# Designing a nanobody against a bacterial plasmid stabilization system protein

Target sequence: MRIVWTRSALRDAYAQADYIARSNPLAAARLLEDLLDAADGLVLFPDRGRPGRNGTRELTLVPPFVMVYAVDRAAGEVRVLRVWHGAQQH

Starting nanobody: QVQLVESGGGLVQAGGSLRLSCAASGYDVSSVSMGWFRQAPGKEREGVAAMLIPGDELLYADSVKGRFTISRDKGKNTVYLQMDSLKPEDTATYYCAAVERLSPGGSTLHWGQGTQVTVSS

This is the structural model for those sequences.
């Protein structure tokens, strides 16, 4: 089992961090590490997140952000698909 | 080079206790997510307990919750699994695992070689 971040998910995470870095560069760096660390934990317990749309799951470990992921057991992967700020409503 | 070495397995009667140890080298056990897995013959490897680095959160499989405790000793660079109230269905090879981040877009597990736990009725 491995963690794979899609290009969209990485772009989401960096965009969130860039927004924060305008006023707080240390918090931005911490956010990126916290998001990466939260995703890493899914390889240990992939069903930890709540159910989401279309067979996806959602991890809310790093408030206020929502990490959307899918578990592909046949490929042995946890795929991080998107990262949203909870206030941004998608 | 990263190594994880498990120890502490053995034969124990139901209701008994064991403490497994996972000595790490090449990792700081406080800086990565780590956990214990087990695999019984003919079954898939399953997660048992984890210690996650954002906030040192502890997670347990439902089947072991309240009976097993994961902990660490930073000075010895070692992670433990205390197993109490053991049952025959806990019989398995127990593996320590650590998350290895390969890049910002990818991570994998590094595995120990495993230690056998056998619980007799």
């Amino acid at each position: 089992m491995r963690i794979v971040w899609t290009r969209s998910a990485l772009r989401d995470a960096y965009a969130q961090a860039d927004y924060i870095a305008r006023s707080n560069p240390l918090a931005a760096a911490r956010l990126l590490e916290d998001l990466l660390d939260a995703a890493d934990g899914l390889v240990l317990f992939p069903d930890r997140g709540r159910p989401g749309r279309n067979g996806t799951r959602e991890l809310t470990l790093v408030p206020p952000f929502v990490m959307v992921y899918a578990v592909d057991r046949a490929a042995g992967e946890v795929r991080v698909l998107r990262v949203w700020h909870g206030a941004q409503q998608h | 080079q990263v190594q994880l070495v498990e120890s502490g397995g053995g034969l124990v009667q139901a209701g008994g206790s064991l403490r497994l140890s996972c000595a790490a080298s090449g990792y700081d056990v406080s800086s990565v997510s780590m956990g214990w897995f087990r695999q019984a013959p003919g079954k898939e490897r399953e997660g048992v307990a984890a210690m996650l680095i954002p906030g040192d959160e502890l997670l347990y499989a439902d089947s072991v919750k309240g009976r097993f405790t994961i902990s660490r000793d930073k000075g010895k660079n070692t992670v433990y699994l205390q197993m109490d109230s053991l049952k025959p269905e806990d019989t398995a090879t127990y593996y320590c695992a650590a998350v290895e981040r390969l890049s910002p877009g990818g991570s994998t597990l590094h595995w120990g070689q495993g230690t056998q736990v056998t619980v007799s009725s």

The site on this plasmid stabilization system protein combines an acidic helix (Glu33, Asp34, Asp37, Asp40), a hydrophobic patch (Val43, Leu44, Phe45), nearby Arg48, and a strand spanning Arg2 to Trp5. Residues are numbered sequentially along each chain, not by an antibody scheme.

All structures and binding effects here are inferred by computation, not measured. Each design changes the template, meaning the best nanobody so far.

## Design 1

Problem: What does tyrosine in place of Ser107 do in CDR3?

Solution: A weaker binder is expected, so the template stays. Tyrosine reaches target Met1, Arg2, Ile3 and Val43 but loses serine's hydrogen bond to Asp40. Binder Gly105 also loses its backbone bond to target Trp5, and binder Arg101 its salt bridge to target Glu33, suggesting that the ring displaces the loop.

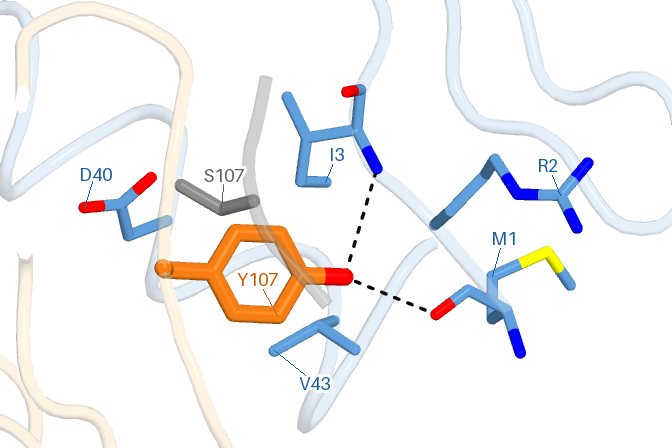
Tyrosine (orange) in place of Ser107 (gray), with target Met1, Arg2, Ile3, Asp40 and Val43 (blue). Only one of the repeated predictions is pictured each time, with dashes for its possible hydrogen bonds; some don't hold up in repeat predictions, and the text doesn't count them.

## Design 2

Problem: How does phenylalanine in place of Val99 fare in CDR3?

Solution: It is predicted to be very harmful and is dropped. Valine rests against target Asp40, Val43 and Leu44. No reliable binding arrangement emerges with phenylalanine, perhaps because the ring lacks room.

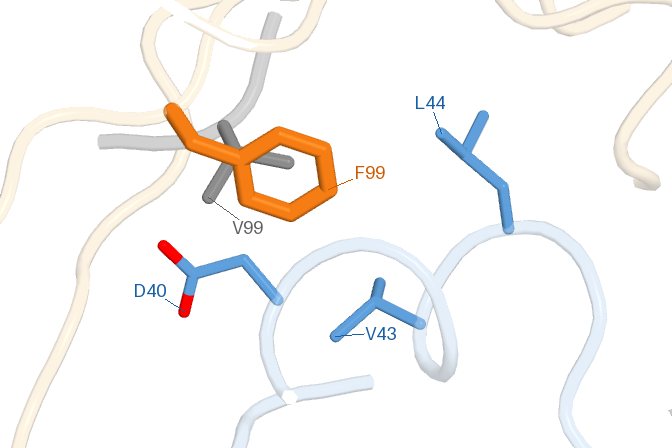
Phenylalanine in place of Val99, with target Asp40, Val43 and Leu44.

## Design 3

Problem: What follows from threonine in place of both Gly35 (CDR1) and Pro54 (CDR2)?

Solution: The pair is predicted to be harmless, and the template stands. Thr35 meets target Leu44, which glycine only grazes. Thr54 keeps proline's contact with target Asp37, adds a backbone hydrogen bond to it and reaches Glu33. Losses elsewhere, including the bond to target Trp5, may offset these gains.

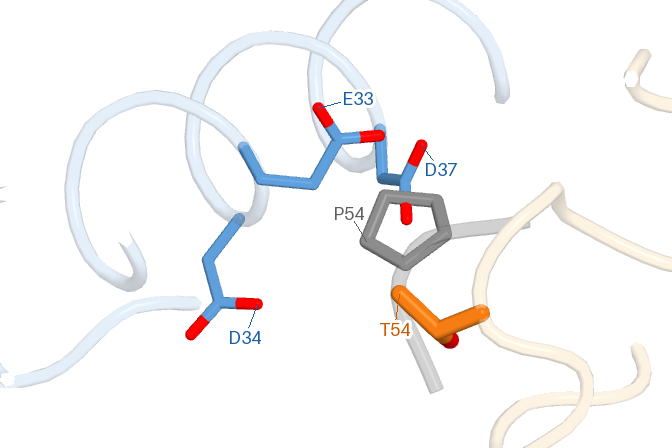
Threonine in place of Pro54, with the old binder overlaid on the new pose beside target Glu33, Asp34 and Asp37.

## Design 4

Problem: What about glutamate in place of Pro54?

Solution: Expected binding is about the same, so proline stays. Glutamate keeps the contact with target Asp37 and adds Leu61, with no evident benefit.

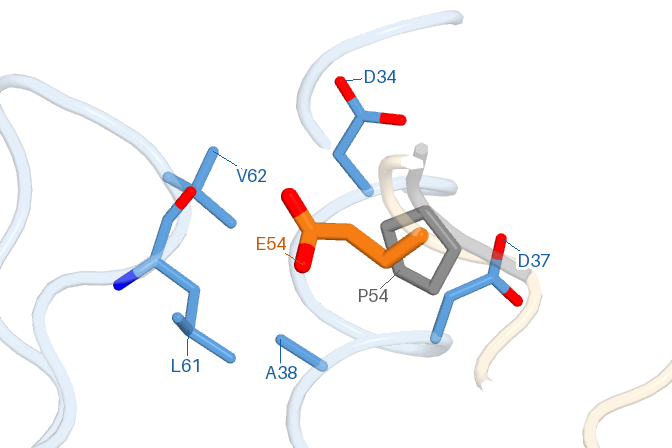
Glutamate in place of Pro54, near target Asp37 and Leu61.

## Design 5

Problem: What happens with valine in place of Leu59 (CDR2) and lysine in place of Val99 (CDR3)?

Solution: This is expected to be a much weaker binder, and neither change is kept. Leu59 originally lies against target Phe45 and Arg48, and Val99 against the hydrophobic patch; the variant cannot be placed confidently. Lost packing or a buried lysine charge could be responsible.

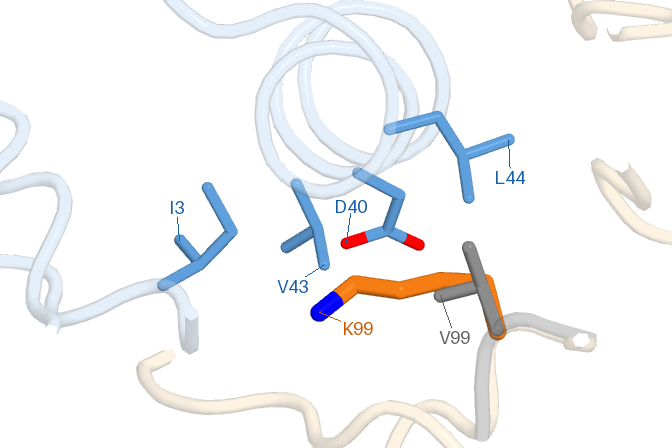
Lysine in place of Val99, with target Ile3, Asp40, Val43 and Leu44.

## Design 6

Problem: How does tyrosine in place of Thr108 fare in CDR3?

Solution: It is predicted to be harmless but is not adopted. Both side chains merely brush target Met1 and Arg2, so the ring adds little contact.

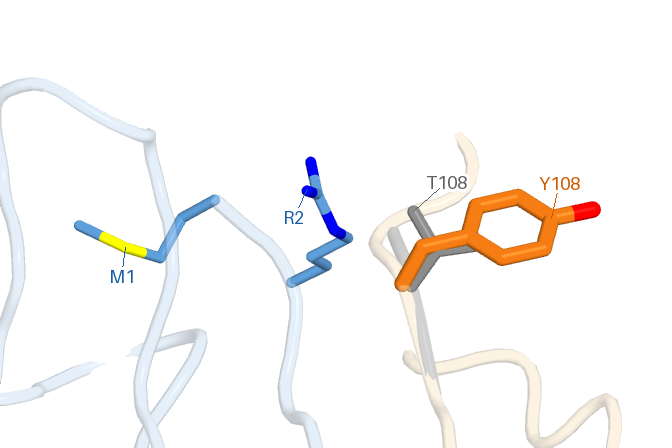
Tyrosine in place of Thr108, with target Met1 and Arg2.

## Design 7

Problem: What does serine in place of Glu57 do in CDR2?

Solution: A comparable binder is expected, and glutamate stays. Its salt bridge with target Arg48 gives way to a faint contact, suggesting that this charge pair contributes little.

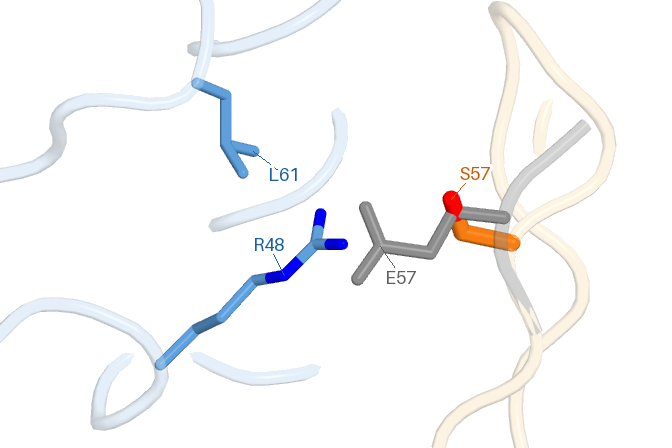
Serine in place of Glu57, with target Arg48 and Leu61.

## Design 8

Problem: What about serine in place of Thr108?

Solution: Predicted binding holds steady, as does the template. Like threonine and tyrosine, serine hardly reaches target Met1 and Arg2, so this position appears peripheral.

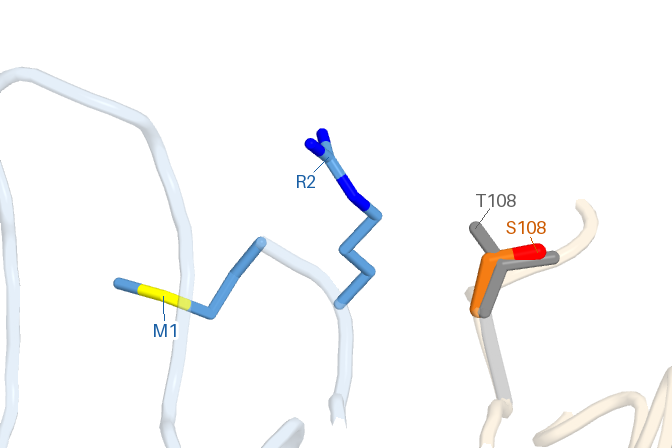
Serine in place of Thr108, with target Met1 and Arg2.

## Design 9

Problem: How does glutamine in place of Ser33 fare in CDR1?

Solution: The change is predicted to be helpful and enters the template. Serine only skims target Leu44. Glutamine lies against target Asp40 and hydrogen-bonds to the backbone of Asp37 and Gly41, probably because its amide reaches farther than serine's hydroxyl.

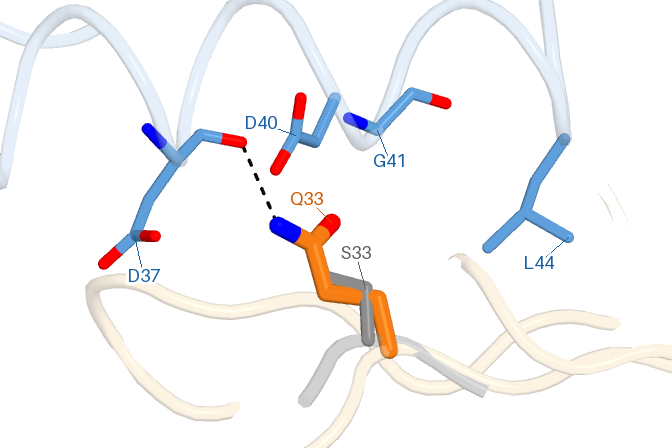
Glutamine in place of Ser33, with target Asp37, Asp40, Gly41 and Leu44.

## Design 10

Problem: What follows from asparagine in place of Gln33?

Solution: A similar binder is expected, so glutamine remains. Asparagine keeps the bond to the target's Asp37 backbone and touches Asp40 and Gly41, though it no longer hydrogen-bonds to Gly41. Either amide seems to serve.

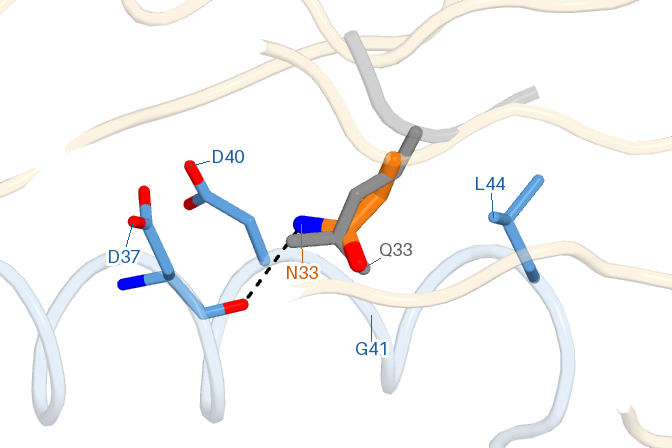
Asparagine in place of Gln33, near target Asp37, Asp40 and Gly41.

## Design 11

Problem: What does isoleucine in place of Leu52 do in CDR2?

Solution: The swap is predicted to be harmless and is left out. Contact shifts from target Leu44 and Arg48 to Gly41, apparently an even trade.

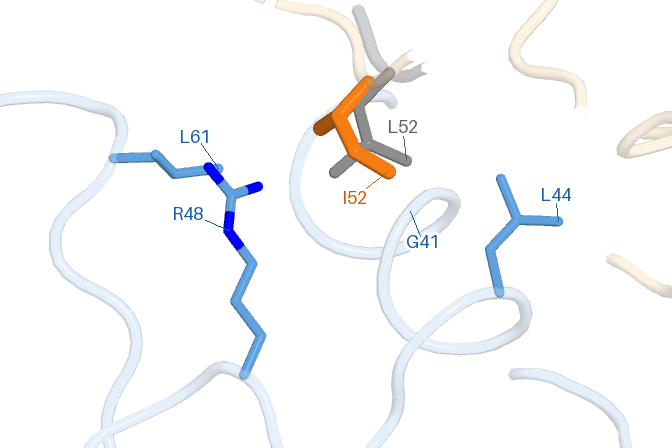
Isoleucine in place of Leu52, near target Gly41, Leu44 and Arg48.

## Design 12

Problem: How does tyrosine in place of Arg101 fare in CDR3?

Solution: A far weaker binder is expected, so arginine stays. It forms salt bridges with target Glu33, Asp37 and Asp40 and leans on Leu36. Tyrosine yields no dependable pose, plausibly because a neutral ring cannot complement those acids.

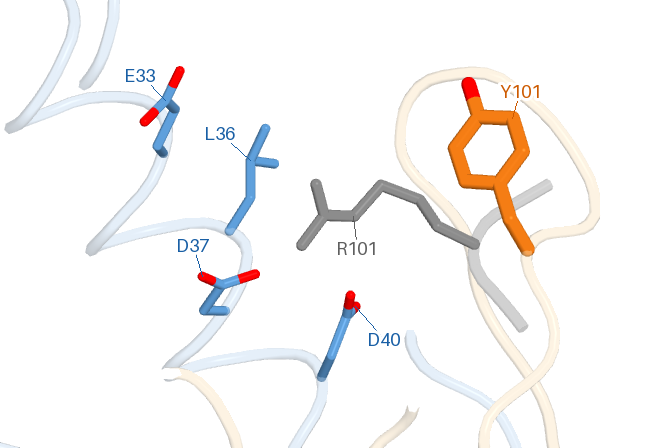
Tyrosine in place of Arg101, with target Glu33, Leu36, Asp37 and Asp40.

## Design 13

Problem: What about serine in place of Arg101?

Solution: This is predicted to be very harmful and is discarded. The salt bridges vanish, serine scarcely reaches target Asp40, and binder Gln33 and Ile53 lose contacts too. With large and small neutral replacements both faring poorly, arginine's charge and reach probably matter.

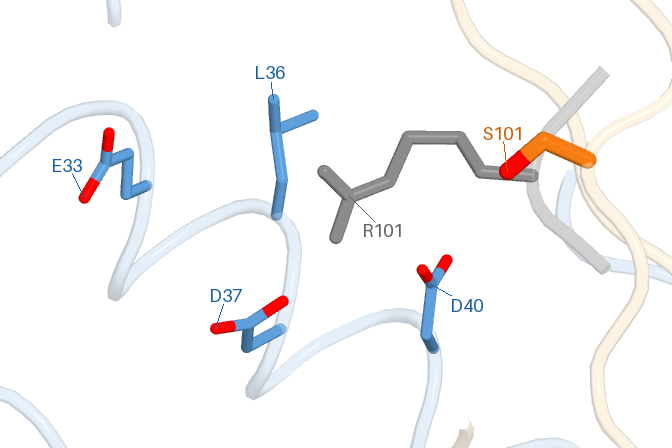
Serine in place of Arg101, with target Glu33, Leu36, Asp37 and Asp40.

## Design 14

Problem: What happens with serine in place of Asp28 (CDR1) and arginine in place of Ile53 (CDR2)?

Solution: Together they are predicted to be harmless, and the template is unchanged. Neither residue at position 28 holds a steady target contact. Arg53 adds a salt bridge to target Asp37, which isoleucine simply touches, but binder Gln33 and Pro54 lose contacts, possibly cancelling the gain.

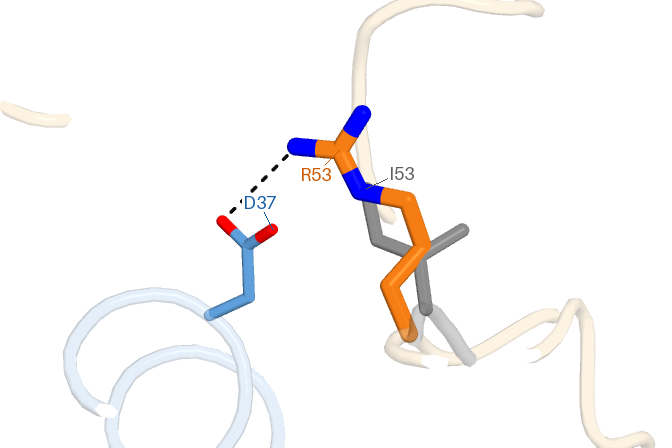
Arginine in place of Ile53, with target Asp37.

## Design 15

Problem: What does arginine in place of Gly106 do in CDR3?

Solution: The result is expected to be a stronger binder and becomes the template. Both residues only graze target Ile3, while binder Gln33 and Pro54 lose packing against target Asp40 and Asp37, respectively. The contacts do not explain the gain.

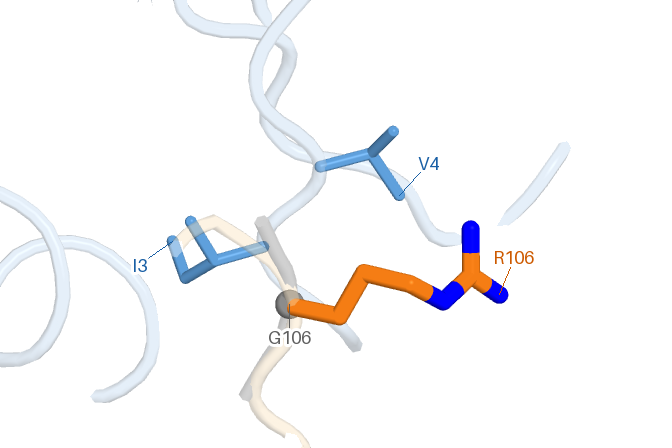
Arginine in place of Gly106, with target Ile3 and Val4.

## Design 16

Problem: What happens with threonine in place of Leu52 and leucine in place of Ile53, both in CDR2?

Solution: The pair is predicted to be helpful and is kept. In the template, Leu52 now only brushes target Gly41, Leu44 and Arg48, and Ile53 hardly meets target Asp37. Thr52 hydrogen-bonds to target Arg48, Leu53 settles against target Asp37, and binder Pro54 gains contact with target Asp34, Asp37 and Ala38. The loop seems to fit more closely, though neither change can be credited alone.

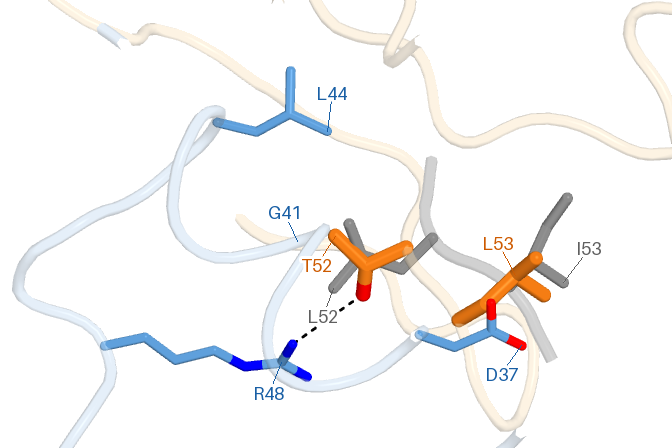
Threonine in place of Leu52 and leucine in place of Ile53, with target Asp37, Gly41, Leu44 and Arg48.

## The final design and its lessons

Design 16 is the best overall, carrying Gln33, Thr52, Leu53 and Arg106. It is expected to be a much stronger binder than the start, and its interface is modelled with confidence.

Final nanobody: QVQLVESGGGLVQAGGSLRLSCAASGYDVSSVQMGWFRQAPGKEREGVAAMTLPGDELLYADSVKGRFTISRDKGKNTVYLQMDSLKPEDTATYYCAAVERLSPGRSTLHWGQGTQVTVSS

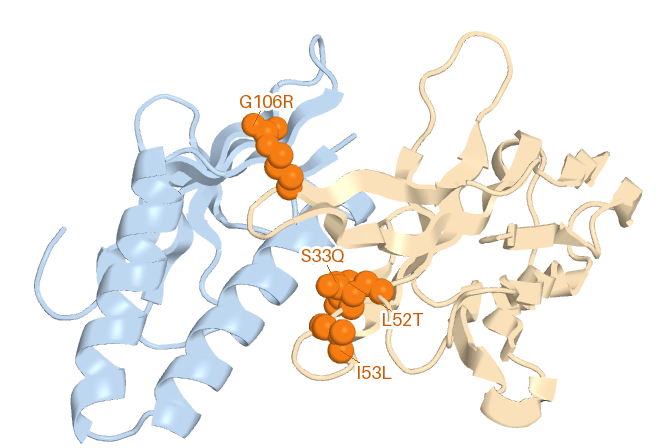
The final complex, with the target pale blue, the binder pale orange and the changed side chains as orange spheres.

The predictions favor a binder with arginine at 101 facing the target's acidic helix, compact hydrophobic valine at 99 against target Val43 and Leu44, and small polar serine at 107. Binder Ser107 and Gly105 pair with the backbone of the target's strand, while binder Phe37, Ala50, Leu59 and Leu109 cover the hydrophobic patch.

They also favor an amide at binder position 33, threonine and leucine together at 52 and 53, and, for unclear reasons, arginine at 106. Positions 54, 57 and 108 tolerate the changes tried. The predictions argue against bulky rings at 99 or 107, neutral replacements at 101, and lysine at 99 combined with valine at 59.